# Shaping a minibinder for Cas2

The target is the bacterial CRISPR-associated endoribonuclease Cas2.

Target sequence: MLYVVAYDVCSPRRLSRIHKFLKDFGVPVQYSVFECDLDLEQINKMIAGIKDILDLEEDSLIVYPVCRECRPKISIAGQGYIWIDKEFWVY

Starting binder: GAFEVESFDGDAMRVRARYFDVAMTAEPARTKRGRDVLRVTSRVTPRPGARPLPGPTEFQRNFPGVDLSDPAAARAAFERRARFLVKVLDRLQ

A model of the two together, with the target as the first chain:
Amino acid sequence: MLYVVAYDVCSPRRLSRIHKFLKDFGVPVQYSVFECDLDLEQINKMIAGIKDILDLEEDSLIVYPVCRECRPKISIAGQGYIWIDKEFWVY
Amino acid sequence: GAFEVESFDGDAMRVRARYFDVAMTAEPARTKRGRDVLRVTSRVTPRPGARPLPGPTEFQRNFPGVDLSDPAAARAAFERRARFLVKVLDRLQ
């Protein structure tokens, strides 16, 4: 499944860390935007790793599918669709 | 993504982008760790002819150290929020 991963990270250190981390999962396509072609295991691993890097109270993350036909993978990522976490602001 | 600010009223901002309207409101909040933040809630509406969003249409974000008593800082927080959302959501079209 192809995912777009976008982030807005307040700390230069965390910004460098998330960028380096995401290079293991996909390719940068814009400033702070990655495209990642991932299966279920990989998306879960990626989200877990991002949660370890982000400050849950300051930073912003949005993960969404490119293909609407891939709804089952979306529901695994949170409340229905790409809903990363109730404890930090998904955008 | 480019957008135009349609209104700013201290604790609310509306912006219009190519494919979306974004209505934002803000309220003071305190995080679990006791951090004072401005919590911005954004509601995104596709404009006529745009594809619907494939997921949530409402988003929240905290801005630490921003206070509504400083309107310039509040405006900057809204604009940062809009810039991020428009950049990301435009890719869905």

Every structure and outcome here reflects how a prediction model sees the interface, and none was measured in a lab.

## Step 1: P54S/R81Q

With P54S/R81Q, predicted binding is stronger, and this becomes the current lead. The binder's loop proline had no steady partner, whereas serine hydrogen-bonds to the backbone of target P65. Its neighbours G55 and P56 also engage target Y64. On the binder's helix, R81Q gives up a hydrogen bond to target S60, and some links to target D55 and E57 go too. The newly anchored loop may outweigh those losses.

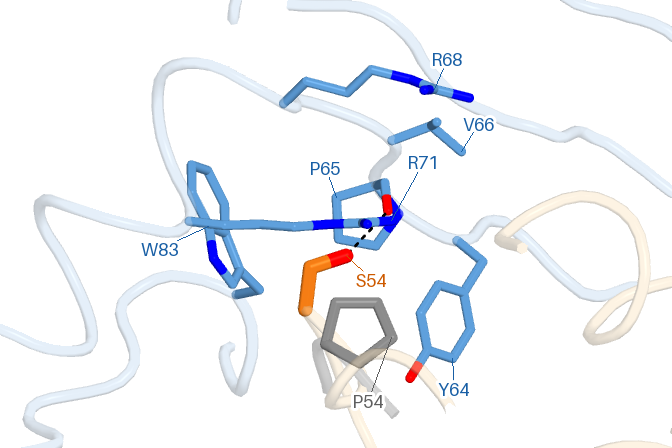
P54S near target Y64 and P65, with the old side chain gray, the new one orange and target residues blue. Each close-up shows one of several predicted models, with close polar atoms joined by dashes; only those that persist from model to model count as bonds in the text.

## Step 2: R61S/F84S/K87L

R61S/F84S/K87L is far less likely to bind, by the model, which cannot place it reliably. In the current lead, helix residue F84 nestles against target A6, Y7, D8, S60 and I62, strand residue R61 forms a salt bridge with target D8, and K87 rests on target V33. The small serines probably sacrifice both packing and charge pairing.

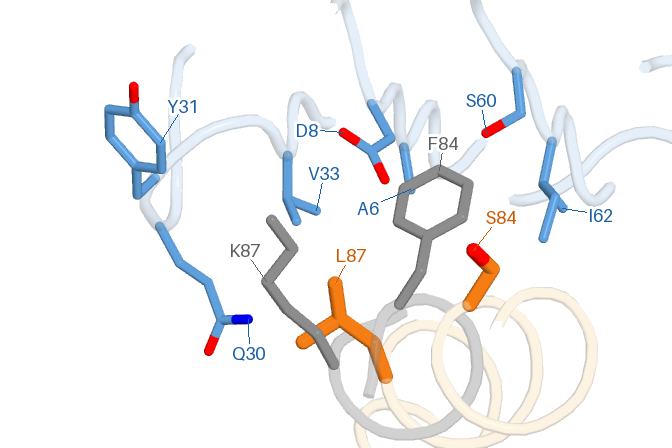
F84S and K87L, with target A6, D8, V33 and I62.

## Step 3: P52D/V88Y

P52D/V88Y makes predicted binding much weaker, leaving no trustworthy complex. Binder P52 had no regular contact, but V88 sat against target I62. Tyrosine may be too bulky for that space under the helix.

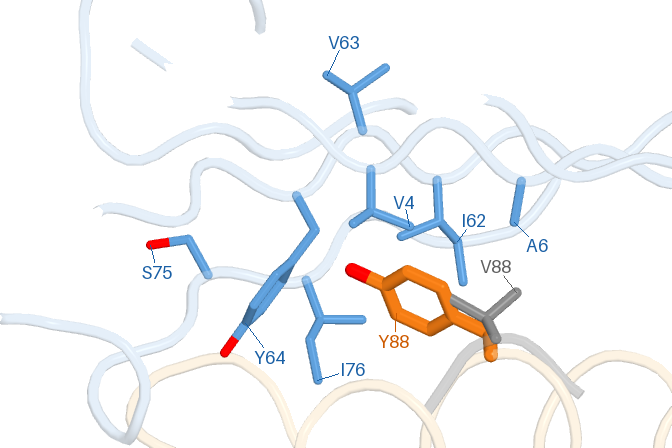
V88Y beside target V4, A6 and I62.

## Step 4: R61F/F84L

For R61F/F84L, predicted binding is far weaker. Leucine keeps much of binder F84's footprint, but phenylalanine at 61 trades the salt bridge with target D8 for contact with target I62. The binder shifts and loses its bond to target P65, suggesting that nonpolar contact alone does not hold it in position.

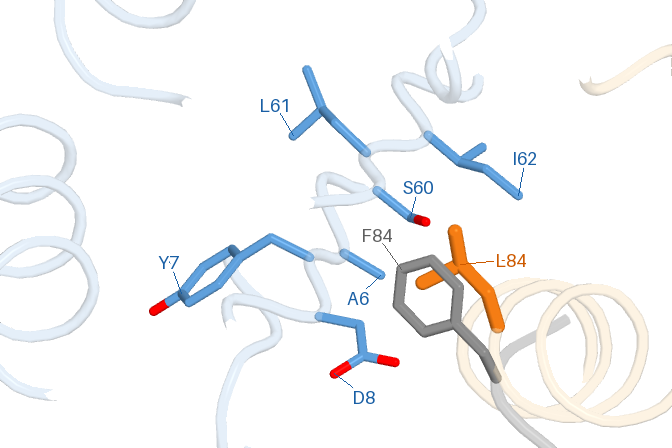
F84L among target A6, Y7, S60 and I62.

## Step 5: F84Y/L85V/L92Q

The model finds F84Y/L85V/L92Q much less likely to bind and offers no dependable arrangement. Binder L85 only grazed target I62, while L92 lay against target Y64 and V66. Adding polar groups at 84 and 92 may spoil the helix's hydrophobic face.

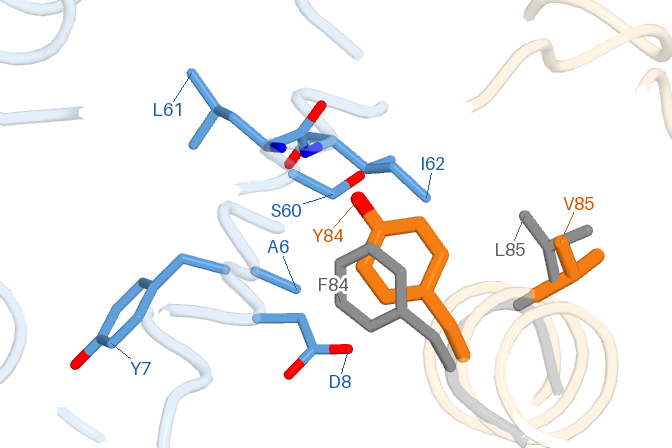
F84Y and L85V, overlaid on the earlier pose, near target A6 and I62.

## Step 6: F59V/Q60L/F84Y

Predicted binding weakens with F59V/Q60L/F84Y. In a shifted pose, the tyrosine hydrogen-bonds to the target backbone at A6, S60 and I62. On the binder's strand, however, valine hardly reaches target I62 and Y64, which F59 covered, and position 60 stays peripheral. The new bonds apparently do not repay the lost packing.

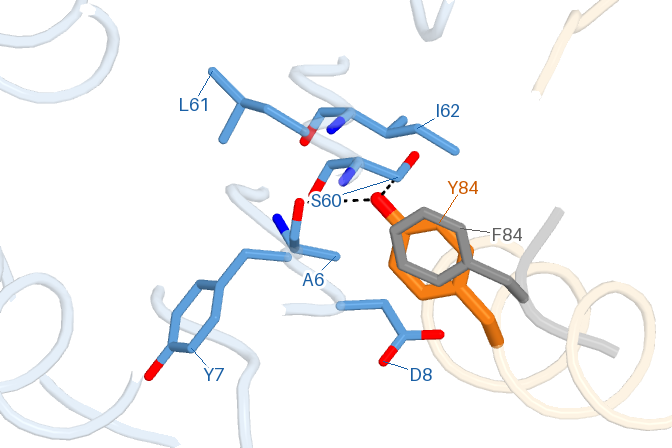
F84Y with target A6, S60 and I62.

## Step 7: R35N/L53Y

R35N/L53Y is less likely to bind, by the model. Binder R35 reached from its strand to the acidic target residues E57 and E58, forming salt bridges that neutral asparagine cannot make. The tyrosine finds no lasting partner, and as the binder moves, its loop loses the bonds to target Y64 and P65.

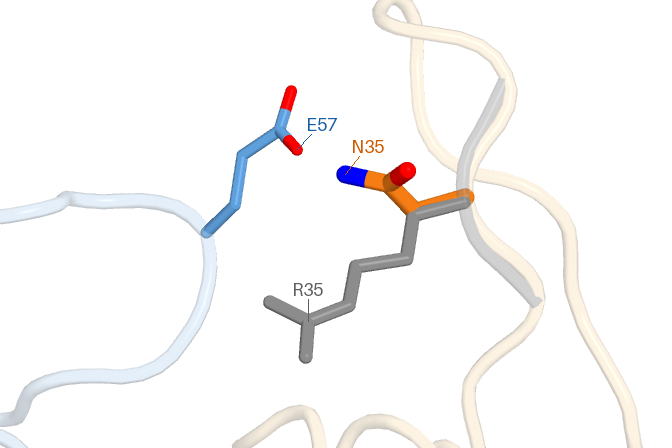
R35N near target E57, with the old binder overlaid on the new pose.

## Step 8: V88A/R91V

V88A/R91V strengthens predicted binding and becomes the current lead. On the helix, alanine only brushes target V4, A6 and I62. Valine at 91 keeps arginine's contact with target V4 and V29 but drops its polar links to target Q30 and E35. Compact side chains may suit this nonpolar patch, though the contacts alone do not explain the gain.

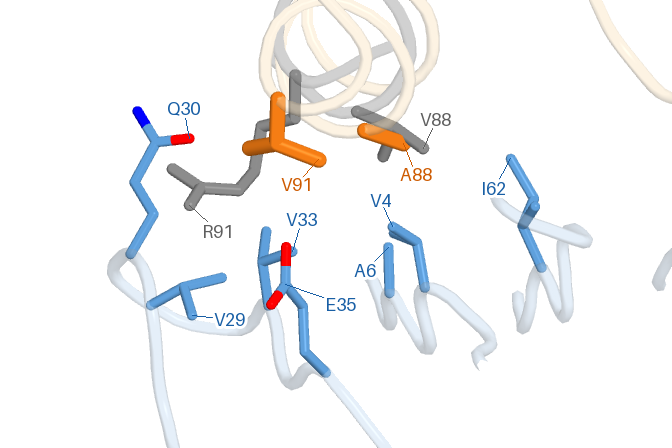
V88A and R91V facing target V4, V29, E35 and I62.

## Step 9: F84L/K87Q

Predicted binding falls sharply with F84L/K87Q. Leucine loses touch with target S60, and glutamine only skims target V33, where lysine had rested. The binder shifts, pulling F59 off target I62 and S54 off target P65. A flat ring at 84 may seat the helix better than a branched chain.

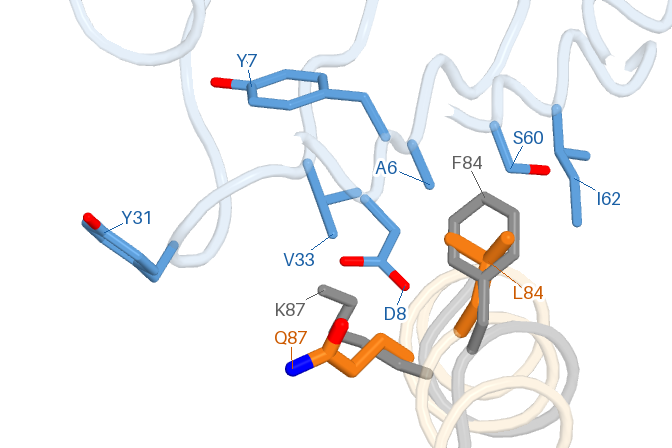
F84L and K87Q near target A6, V33 and S60.

## Step 10: F59M/P64E/K87I

F59M/P64E/K87I leaves the design far less likely to bind, by the model. Methionine abandons the ring's contacts with target I62 and Y64, and isoleucine scarcely meets target V33. The new glutamate sits near target E58, where like charges probably repel.

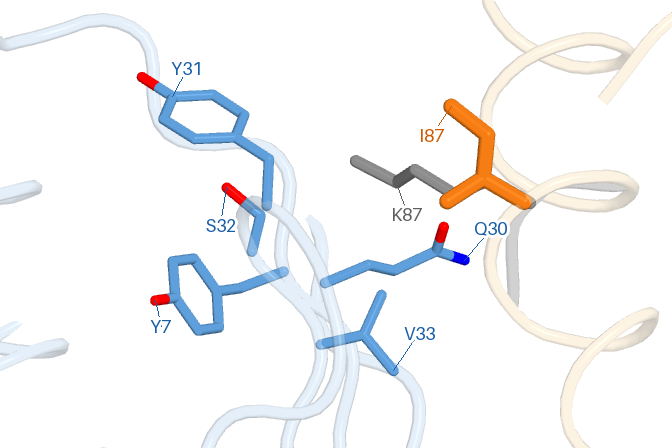
K87I beside target Q30, Y31 and V33.

## Step 11: R51E/P56A/F59Y

With R51E/P56A/F59Y, predicted binding is weaker. Binder position 56 exchanges its packing and backbone bond with target Y64 for contact with target D85. Tyrosine at 59 keeps target I62 but also leaves Y64. Since binder R51 was only marginally involved, the looser hold on target Y64 is a plausible cause.

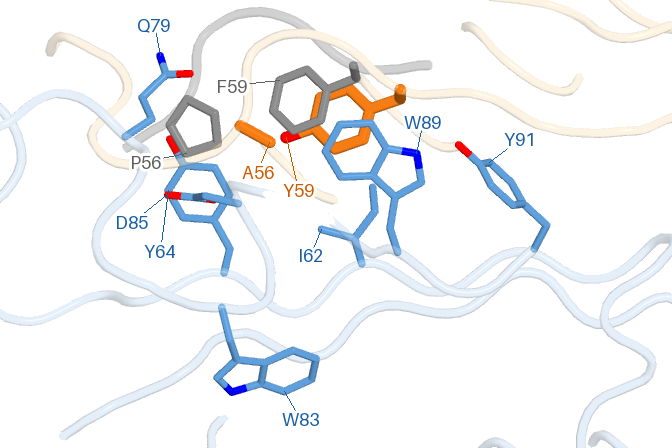
P56A and F59Y with target I62, Y64 and D85.

## Step 12: E58K/R61Y/A88R

By the model, E58K/R61Y/A88R is much less likely to bind, and its placement is uncertain. Binder E58 had no stable contact. R61Y removes the charge that paired with target D8, while A88R probably crowds a long, charged chain against nonpolar target V4, A6 and I62.

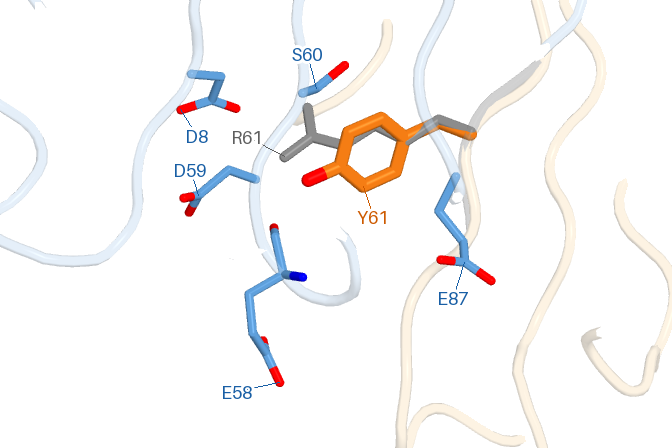
R61Y, overlaid on the earlier pose, near target D8 and S60.

## Step 13: G55K/E58A

G55K/E58A greatly weakens predicted binding. Binder position 58 has no steady partner before or after, but the backbone of G55 had bonded to target Y64. Now the pose changes and the loop's links to target Y64 and P65 break. Glycine may allow a backbone shape that lysine resists.

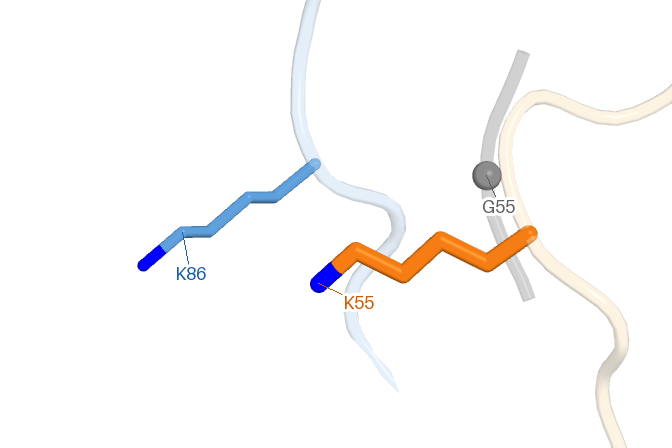
G55K near target K86, with the old binder overlaid on the new pose.

## Step 14: R33N/P56I/F59M

Predicted binding is much weaker for R33N/P56I/F59M. Asparagine gains a hydrogen bond to target E57, which arginine only grazed. But the binder shifts, its loop releases target Y64 and P65, and residue 59 moves from target I62 and Y64 to I76. The added bond seems poor compensation.

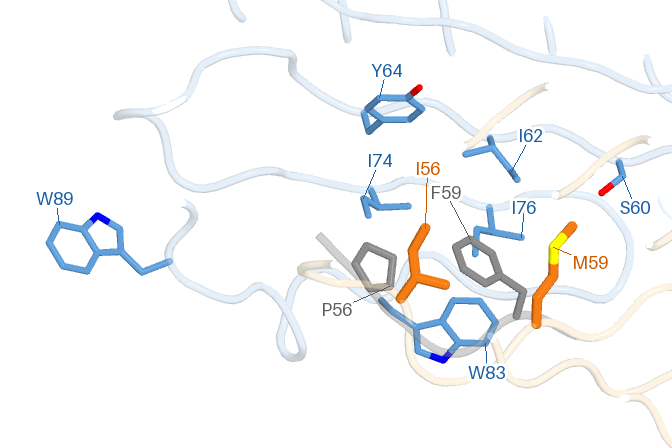
P56I and F59M among target I62, Y64 and I76.

## Step 15: R35L/R51Y/V91A

The model rates R35L/R51Y/V91A less likely to bind. Leucine touches target E57 but cannot replace the salt bridges to it and target E58. Alanine keeps target V4 while losing target V29. Tyrosine's new contact with target R71 apparently does not offset this.

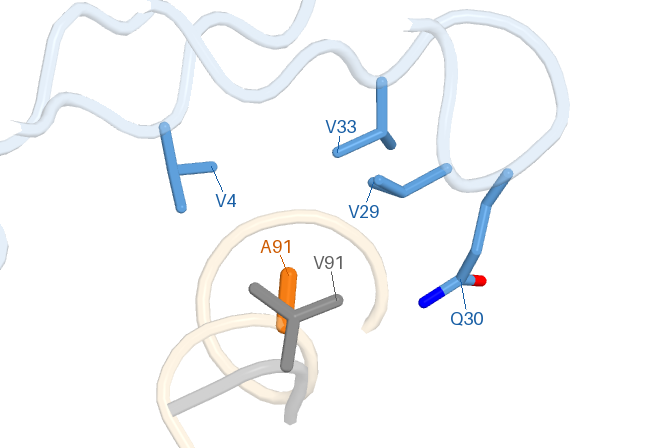
V91A beside target V4 and V29.

## Step 16: F59Y/R61F/P64G

F59Y/R61F/P64G brings a large drop in predicted binding. Along this binder strand, residue 59 loses target Y64, residue 61 loses its salt bridge to target D8, and glycine may add unwanted flexibility. The binder repositions, shedding loop contacts with target Y64 and P65.

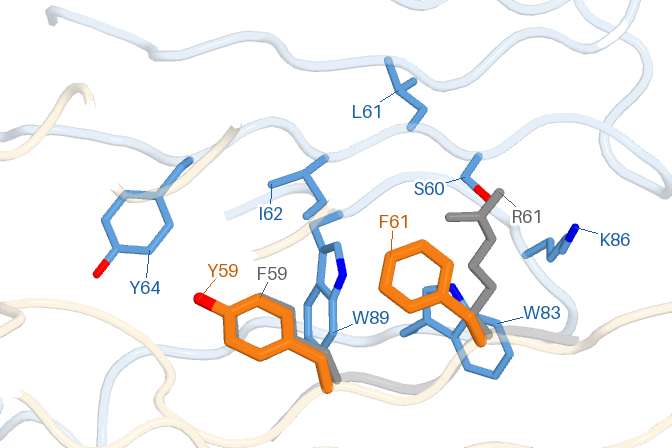
F59Y and R61F near target S60, I62 and Y64.

## Step 17: F3V/K32E/P71R

F3V/K32E/P71R is more likely to bind, by the model, and becomes the current lead. Binder loop positions 3 and 32 and helix position 71 have no consistent target partner before or after, so the contacts leave this gain unexplained.

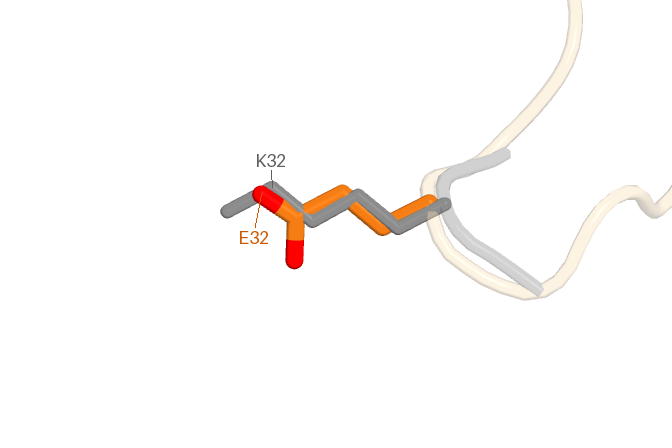
K32E, with the old binder overlaid on the new pose and no target residue close enough to draw.

## Step 18: R33L/L53N

With R33L/L53N, predicted binding is far weaker. Binder position 33 still just brushes target E57, but polar asparagine loses leucine's contact with target Y64. The binder moves and the loop's hydrogen bonds to target Y64 and P65 vanish, suggesting that L53 helps pin it down.

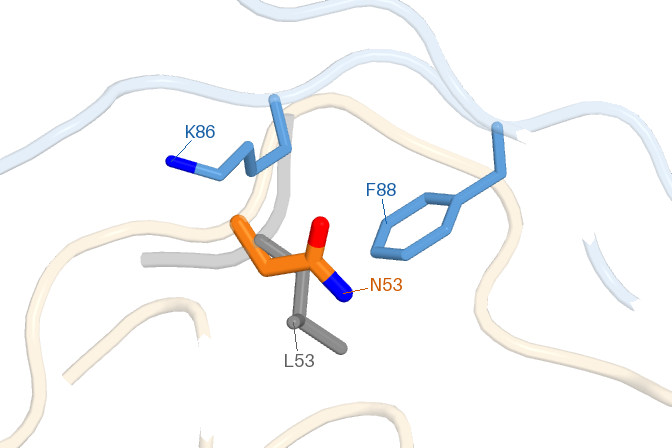
L53N near target K86 and F88, with the old binder overlaid on the new pose.

## What Cas2 wants from a binder

The best design comes from step 17 and carries F3V/K32E/P54S/P71R/R81Q/V88A/R91V. Its predicted binding is far stronger than the starting design's, and the model is confident of the interface.

Final binder: GAVEVESFDGDAMRVRARYFDVAMTAEPARTERGRDVLRVTSRVTPRPGARPLSGPTEFQRNFPGVDLSDRAAARAAFERQARFLVKALDVLQ

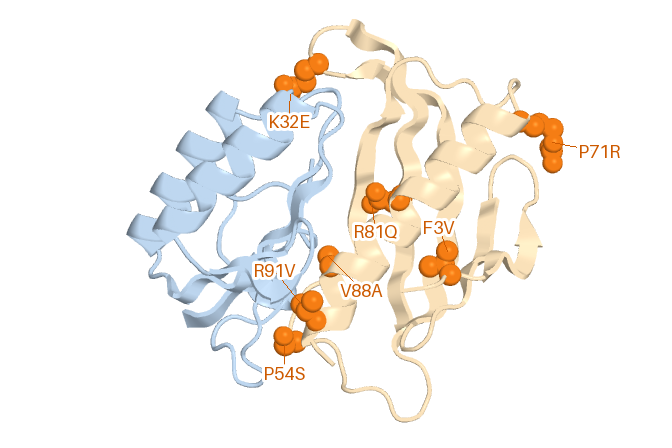
The final complex, with the target pale blue, the binder pale orange and side chains changed from the start as orange spheres.

Because mutations always came in groups, individual roles are inferred. The predictions favor a binder loop of L53, S54, G55 and P56 that grips target Y64 and P65 through nonpolar packing and hydrogen bonds involving the backbone. They also favor phenylalanine at binder 59, over target I62 and Y64, and at binder 84, over target A6 to D8, S60 and I62.

Positive charge suits the target's acidic residues, with binder R61 and R80 pairing with target D8, and R35 with target E57. Along the helix, the predictions favor K87 against target V33, a small residue at 88, and nonpolar V91 and L92 around target V4.

They disfavor bulk at binder 88, replacing either interface phenylalanine, neutralizing binder 35 or 61, placing an acid beside target E58, and changes that pull the loop away from target Y64.